The target is a DUF2059 domain-containing protein from Rhodobiaceae bacterium, and the binder is a 65-residue minibinder.

Target sequence: MRKIKIALAAAWLSVSASAFAADADRVEAARTYVETPTVQKMMDGMFSPQMANAMITNLVSQGKSTEEQRVKASEIVSQELQRVRSQVLDIMVNATAETFTLEEIKALTAFYGSQEGQSIAAKMQPFMAQYLQQIGPVLQQAQSSIAQRVRDEIGQ

Starting binder sequence: SREELKRLLAENFAGYAAELIKKWLDKKLAKVDPGDKEKIKEIEKEADLARSAVKREFQSIIDAV

A model of the two together, with the target as the first chain:
Amino acid sequence: MRKIKIALAAAWLSVSASAFAADADRVEAARTYVETPTVQKMMDGMFSPQMANAMITNLVSQGKSTEEQRVKASEIVSQELQRVRSQVLDIMVNATAETFTLEEIKALTAFYGSQEGQSIAAKMQPFMAQYLQQIGPVLQQAQSSIAQRVRDEIGQ
Amino acid sequence: SREELKRLLAENFAGYAAELIKKWLDKKLAKVDPGDKEKIKEIEKEADLARSAVKREFQSIIDAV
Repeated sequence: MRKIKIALAAAWLSVSASAFAADADRVEAARTYVETPTVQKMMDGMFSPQMANAMITNLVSQGKSTEEQRVKASEIVSQELQRVRSQVLDIMVNATAETFTLEEIKALTAFYGSQEGQSIAAKMQPFMAQYLQQIGPVLQQAQSSIAQRVRDEIGQ
Repeated sequence: SREELKRLLAENFAGYAAELIKKWLDKKLAKVDPGDKEKIKEIEKEADLARSAVKREFQSIIDAV
């Protein structure tokens, strides 16, 4: 079984047999954990408006594209960024549910919701840099998909 | 140098996490009747679970790098 290279998922998926699927309670708890403001704030850095603008600029020739082409490219980029964000969220939810017990997930949520837990999140800057490197293939695939759609739909 | 970075990150986060979890634990215990031993045990267990899970989470991230 191939381990996922995304830092959180790779670390939480180390062996073959999840013959034991996470029950609904753990999946729900894992989703609550991932959807906390602390975790979502970390994800916002990966899917920022600056990232979207850079992708649009690279895909559409500046000064040689119509307003209609730029609007279309913006829509494609927005769709792909939402798809990728959802994909990463699902990976994190599943990895959390498969790695930790229900009680551990609840304790994580409680701690990261506290002032003290938010302080640890601020210290995760070095980890987030490495984390983004691990999800690079997912972002590259999205960028390739966007480029193909722009080429097909705008003729560039 | 990668191993040096891993060691530094692990040491920084282990110490910092333990300190912050202790502060969190102390704040929760301060709100509890000292005679309510079941509640005290519950809060201490929660802190132990958080400490273990946070450490495993960071170690897993470090190992993936």

The modelled site on the target is mostly helical. Its center is greasy, with A107, L108, A110, F111, I120, M124 and F127, and acidic residues E103, E104 and E116 sit among them. Two binder helices cover it. From helix 1, L9, F13, Y16, L20, I21 and W24 reach the greasy surface, while K27 forms a salt bridge with the target's E116. From helix 2, E46, A50, A53 and V54 lie against the target, K45 pairs with E103, R56 pairs with E104, and E57 hydrogen-bonds to Y33 and Y112.

Every structure and every verdict here comes from computation; nobody has measured binding. The starting design is the first running best, and each variant is compared with the running best of its moment.

## Position 64, A to N

This change swaps A for N at position 64, near the end of helix 2. The old A only grazes the target's Q134.

The A to N variant is predicted to keep the affinity of the running best, which stays as it is. N64 makes no steady contact with the target. Since the old side chain contributes so little, there is probably little to lose.

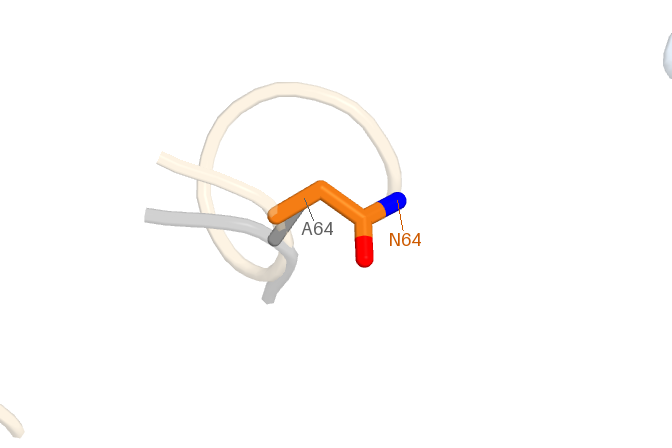
Close-up of A to N at position 64, with the old side chain in gray and the new one in orange; no target residue is close enough to be drawn in blue. These views use one predicted model apiece and draw its polar contacts as dashes; the text counts only contacts that most of the models share.

## Positions 27, 49 and 62

Three changes come together: K to H at position 27, L to G at 49 and I to F at 62. K27 lies against the target's E116 and forms a salt bridge with it, L49 touches E103, and I62 has no steady contact.

Owing to these changes, the complex is predicted to weaken greatly, and the running best stands. The model no longer places the binder reliably, so there are no new contacts to read. H is a less dependable positive charge than K, and G has no side chain to offer E103; either could contribute, but the trio can't be separated.

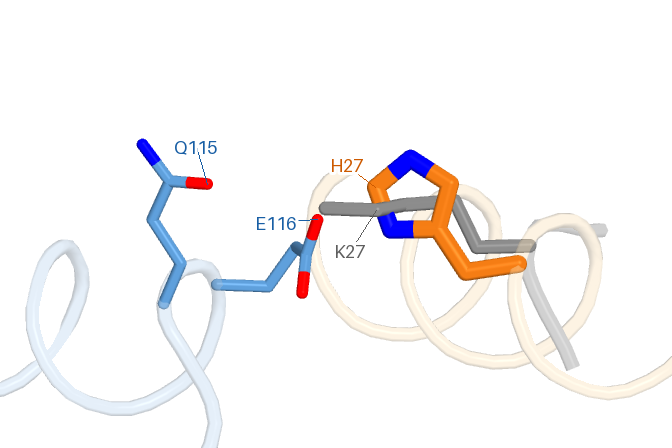
Close-up of K to H at position 27, laid onto the earlier design's pose, with the target's Q115 and E116.

## Position 57, E to Q

Here E becomes Q at position 57 in helix 2. The old E hydrogen-bonds to the target's Y33 and Y112 and rests against F100.

If Q is introduced here, binding to the target is predicted to improve, and this variant becomes the running best. Q57 keeps both hydrogen bonds and the F100 contact, and adds L108. Elsewhere, L20 loses S119 and V65 loses Q130. A likely reason is that Q stays polar enough for the two tyrosines without carrying a negative charge into a partly greasy pocket.

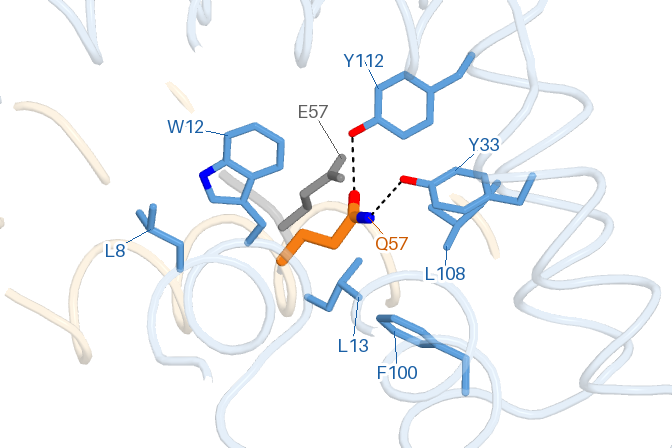
Close-up of E to Q at position 57, with the target's L8, W12, L13, Y33, F100, L108 and Y112.

## Positions 17, 27 and 49

This variant carries A to G at position 17, K to D at 27 and L to V at 49. A17 just brushes the target's I120. K27 hydrogen-bonds to Q115 and holds its salt bridge with E116, and L49 touches E103.

Relative to the running best, the predicted affinity of this binder is lowered by a wide margin, so it is not carried forward. D27 now sits near E116 with the same charge, and that repulsion is the likeliest culprit. V49 actually gains neighbors, touching E103, E104 and A107, and binder K23 picks up a salt bridge with E116. Those gains evidently don't compensate in the prediction.

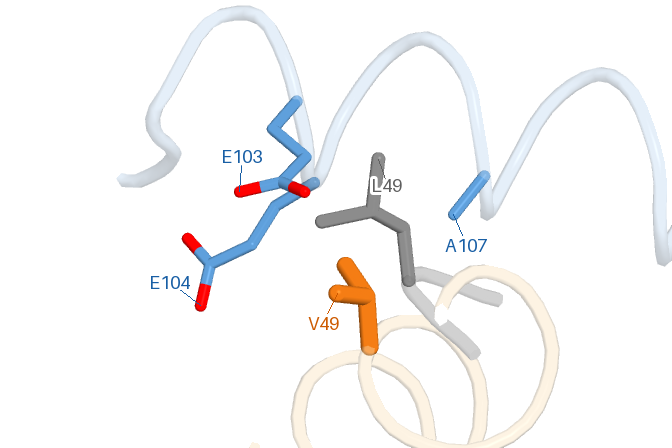
Close-up of L to V at position 49, with the target's E103, E104 and A107.

## Position 20, L to D

A single change puts D in place of L at position 20 in helix 1. L20 lies against the target's E116 and I120.

The L to D variant is predicted to hold the affinity of the running best, which remains in place. D20 still touches E116 but loses I120. One might expect a penalty for an acid beside an acid, and the contacts don't explain why none appears.

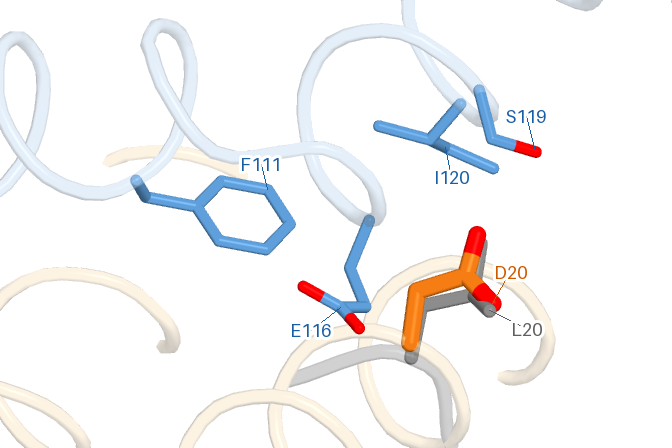
Close-up of L to D at position 20, with the old binder laid onto the new pose and the target's F111, E116, S119 and I120.

## Positions 16, 17 and 46

The next variant combines Y to F at position 16, A to K at 17 and E to D at 46. Y16 hydrogen-bonds to the target's S119 and lies against K123, A17 skims I120, and E46 touches A107.

Owing to this combination, the complex is predicted to weaken severely, and the running best is kept. No dependable pose remains. K17 would bring a long, charged chain toward greasy I120, which is a plausible problem, though the other two changes can't be excluded here.

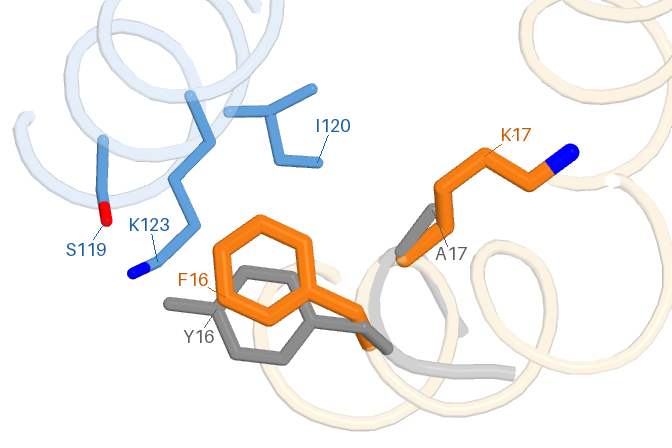
Close-up of Y to F at position 16 and A to K at position 17, laid onto the earlier design's pose, with the target's S119, I120 and K123.

## Positions 17, 58 and 63

Now A becomes T at position 17, F becomes H at 58 and D becomes H at 63. A17 has its slight contact with the target's I120, F58 lies against I120 and M124, and D63 has no steady contact.

If these changes are introduced, binding is predicted to stay about the same, and the running best does not change. T17 behaves like A17, H58 keeps M124 but gives up I120, and H63 still touches nothing steadily. Nearby, I61 reaches Y131, A64 reaches Q134 and V65 reaches Q130. These new contacts may offset the smaller reach of H58.

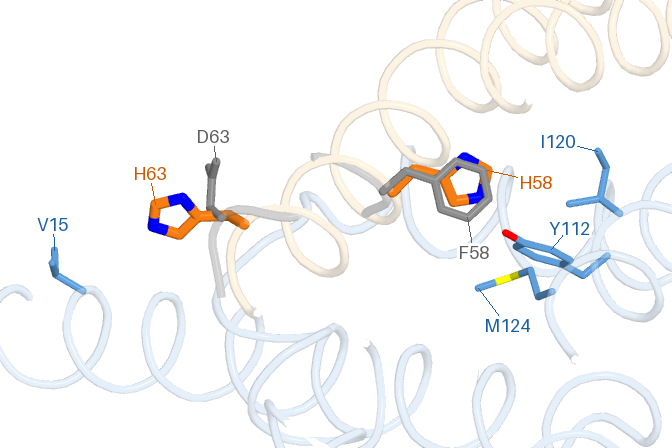
Close-up of F to H at position 58 and D to H at position 63, with the target's V15, Y112, I120 and M124.

## Positions 21, 50 and 64

This variant has I to L at position 21, A to K at 50 and A to S at 64. In the running best, I21 sits against the target's F111, A50 against A107, and A64 against A11.

Relative to the running best, the affinity is predicted to be far lower, and the variant is dropped. Its pose can't be trusted, so no contacts replace the old ones. The most drastic change is at position 50, where a long charged side chain takes the place of a small one facing A107; that is a probable cause, not an isolated one.

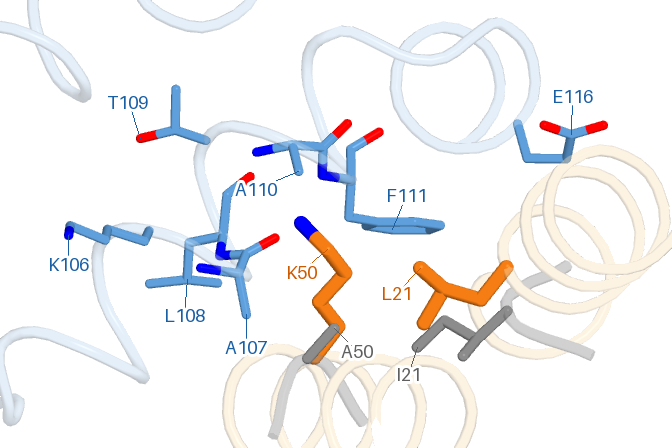
Close-up of I to L at position 21 and A to K at position 50, laid onto the earlier design's pose, with the target's K106, A107, L108, T109, A110, F111 and E116.

## Position 46, E to Y

On helix 2, E gives way to Y at position 46. The old E touches the target's A107.

The E to Y variant is predicted to lose affinity for the target, so the running best stays. Y46 still meets A107, but binder A50 no longer does. The bulkier ring probably crowds its small neighbor off that spot.

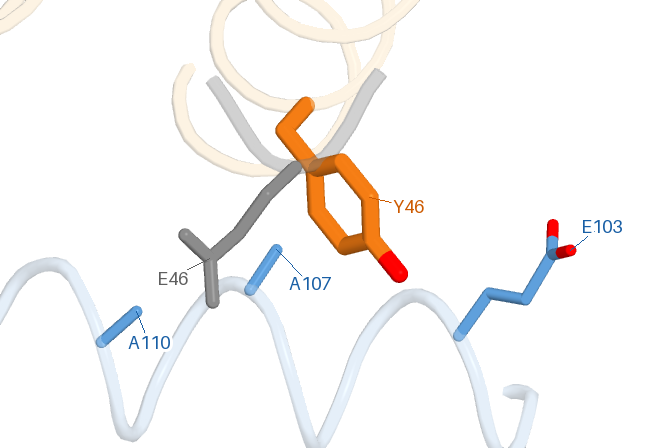
Close-up of E to Y at position 46, with the target's E103, A107 and A110.

## Position 24, W to T

In helix 1, W is replaced by T at position 24. W24 spans the target's A110, F111, S114 and E116.

Owing to W to T at position 24, the complex is predicted to weaken dramatically, and the running best is retained. The binder loses its well-defined placement. As this is the only change, the loss belongs to it: T is probably too small to fill the space of a large aromatic side chain.

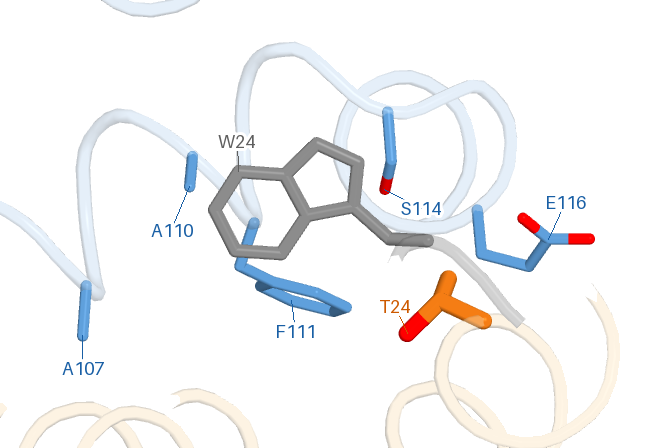
Close-up of W to T at position 24, with the target's A107, A110, F111, S114 and E116.

## Positions 57, 60 and 61

Three helix 2 changes arrive together: Q to V at position 57, S to Y at 60 and I to F at 61. Q57 hydrogen-bonds to the target's Y33 and Y112 and touches F100 and L108. S60 is only marginally near A11 and V15, while I61 meets A11 and W12.

If this set is introduced, binding is predicted to weaken very substantially, and the running best holds. No trustworthy interface is left to describe. V can't form the side-chain hydrogen bonds that Q makes, which may matter, but the two added rings could also be at fault.

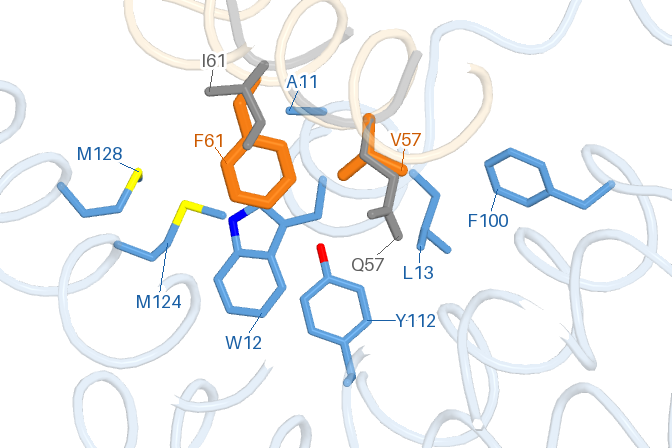
Close-up of Q to V at position 57 and I to F at position 61, laid onto the earlier design's pose, with the target's A11, W12, L13, F100, Y112, M124 and M128.

## Positions 9, 27 and 57

The changes are L to V at position 9, K to H at 27 and Q to M at 57. L9 touches the target's F127, K27 contacts Q115 and E116 as before, and Q57 holds Y33 and Y112 with F100 and L108 alongside.

Relative to the running best, the predicted affinity is sharply lowered, and nothing is carried forward. Again the model finds no firm arrangement. M is similar in length to Q but lacks its hydrogen-bonding group, so lost polarity at 57 is one candidate, and a weaker charge at 27 is another.

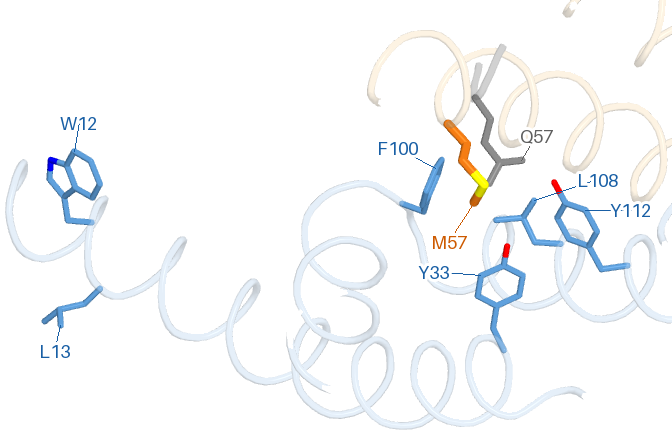
Close-up of Q to M at position 57, with the target's W12, L13, Y33, F100, L108 and Y112.

## Positions 23, 24 and 50

This variant pairs K to N at position 23 and W to Y at 24 with A to R at 50. K23 lies near the target's E116, W24 covers A110, F111, S114 and E116, and A50 touches A107.

The variant is predicted to lose a great deal of affinity for the target, leaving the running best unchanged. Its modelled position is unreliable. R50 puts bulk and charge where a small A sits, a likely liability, while Y24 is aromatic but smaller than W; the data don't divide the blame.

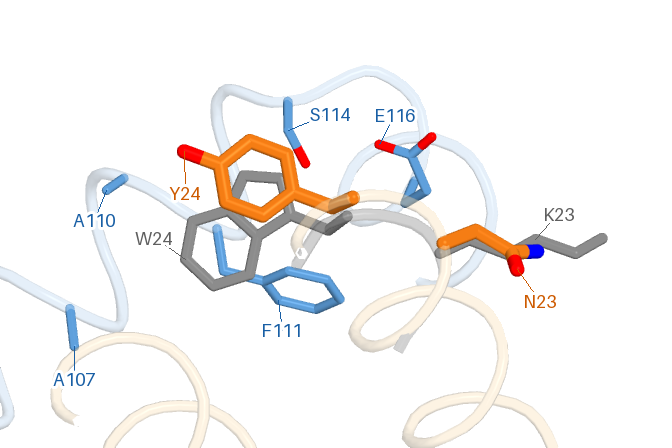
Close-up of K to N at position 23 and W to Y at position 24, laid onto the earlier design's pose, with the target's A107, A110, F111, S114 and E116.

## Positions 16, 20 and 62

Three F residues enter at once: Y to F at position 16, L to F at 20 and I to F at 62. Y16 hydrogen-bonds to the target's S119 and touches K123, L20 meets E116 and I120, and I62 has no steady contact.

Owing to these changes, the complex is predicted to hold about as well as before, and the running best stays put. F16 now meets I120, M124 and F127; F20 meets F111, E116, S119 and I120; F62 finds M128 and L132. Binder F13 also gains M128 and Y131. The added greasy contact perhaps only repays the lost hydrogen bond.

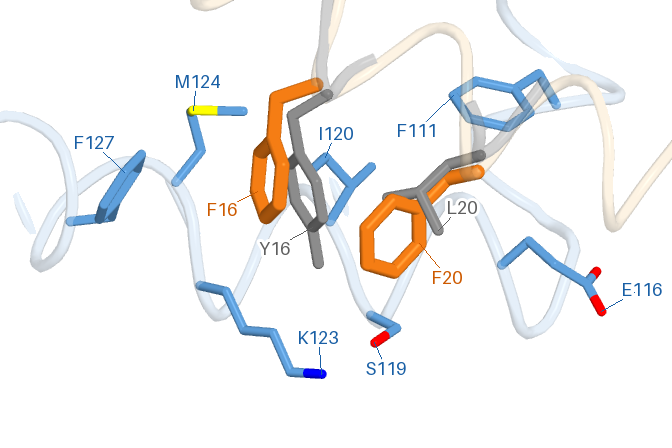
Close-up of Y to F at position 16 and L to F at position 20, with the old binder laid onto the new pose and the target's F111, E116, S119, I120, K123, M124 and F127.

## Positions 50, 56 and 61

Here A becomes K at position 50, R becomes N at 56 and I becomes Y at 61. A50 touches the target's A107. R56 forms a salt bridge with E104, hydrogen-bonds to the backbone of T99 and lies against F100. I61 meets A11 and W12.

If these changes are introduced, binding is predicted to weaken profoundly, so the running best remains. The model offers no settled pose. N is uncharged and can't replace the salt bridge to E104, a reasonable partial explanation alongside the charge added at 50.

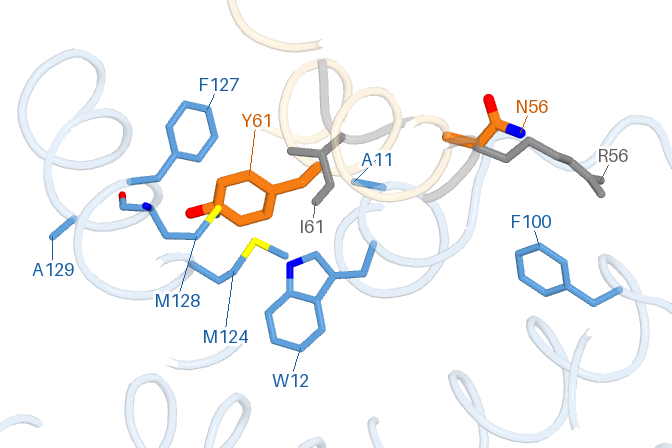
Close-up of R to N at position 56 and I to Y at position 61, laid onto the earlier design's pose, with the target's A11, W12, F100, M124, F127, M128 and A129.

## Positions 5, 17 and 20

This variant brings L to A at position 5, A to V at 17 and L to D at 20. L5 has no steady contact, A17 lightly meets the target's I120, and L20 touches E116 and I120.

Relative to the running best, the affinity of this binder is predicted to be raised, and it becomes the new running best. The pose shifts. V17 now rests firmly against I120, and D20 hydrogen-bonds to S119 while keeping I120. Binder A50 gains F111, and F58 and I61 both gain F127. V is larger and greasier than A, which suits I120, but the benefit belongs to the set: D20 alone is predicted to be neutral, and neither A5 nor V17 is tested by itself.

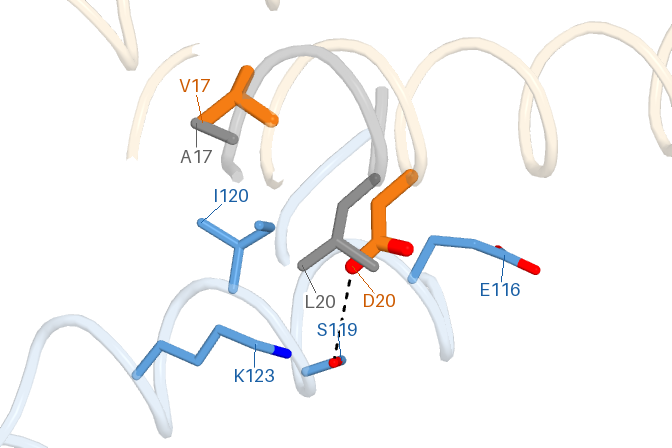
Close-up of A to V at position 17 and L to D at position 20, with the target's E116, S119, I120 and K123.

## The final design

The overall best is this last variant, which combines A5, V17, D20 and Q57. It is predicted to bind better than the starting design.

Final binder sequence: SREEAKRLLAENFAGYVAEDIKKWLDKKLAKVDPGDKEKIKEIEKEADLARSAVKRQFQSIIDAV

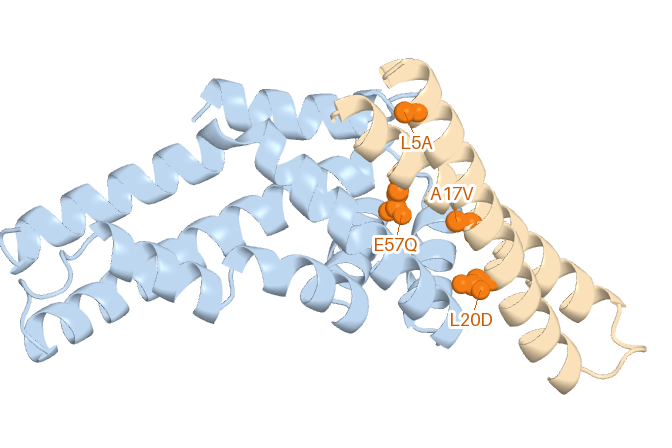
The whole final complex, with the target in pale blue, the binder in pale orange and the side chains that differ from the start as orange spheres.

## What this target wants from a binder

The predictions favor a large aromatic at position 24, over the target's A110 and F111. W to T alone is predicted to be very costly, and W to Y fares badly too, though in company. Position 57 favors a neutral, polar side chain: Q is predicted to beat E on its own, while V and M appear only in failing combinations.

Positive charge suits the target's acidic residues. K27 faces E116, K45 faces E103 and R56 faces E104. Every variant that alters K27 or R56 is predicted to be much weaker, though always with other changes present; K45 is never tested.

Position 50 seems to want something small against A107, since K and R there occur only in heavily weakened variants, again never alone. Position 46 is best kept free of a bulky ring. At position 17, V accompanies a gain, T is tolerated and K appears in a failure, which hints at a modest, uncharged side chain near I120.

Some places are forgiving. Position 20 accepts L, D or F, position 16 can carry F, and position 62 can too, at least in the right company. N at 64 is also predicted to cost nothing. What the predictions advise against is shrinking the W at 24, reversing the charge opposite E116 and forcing long charged chains into the small, greasy contact around A107.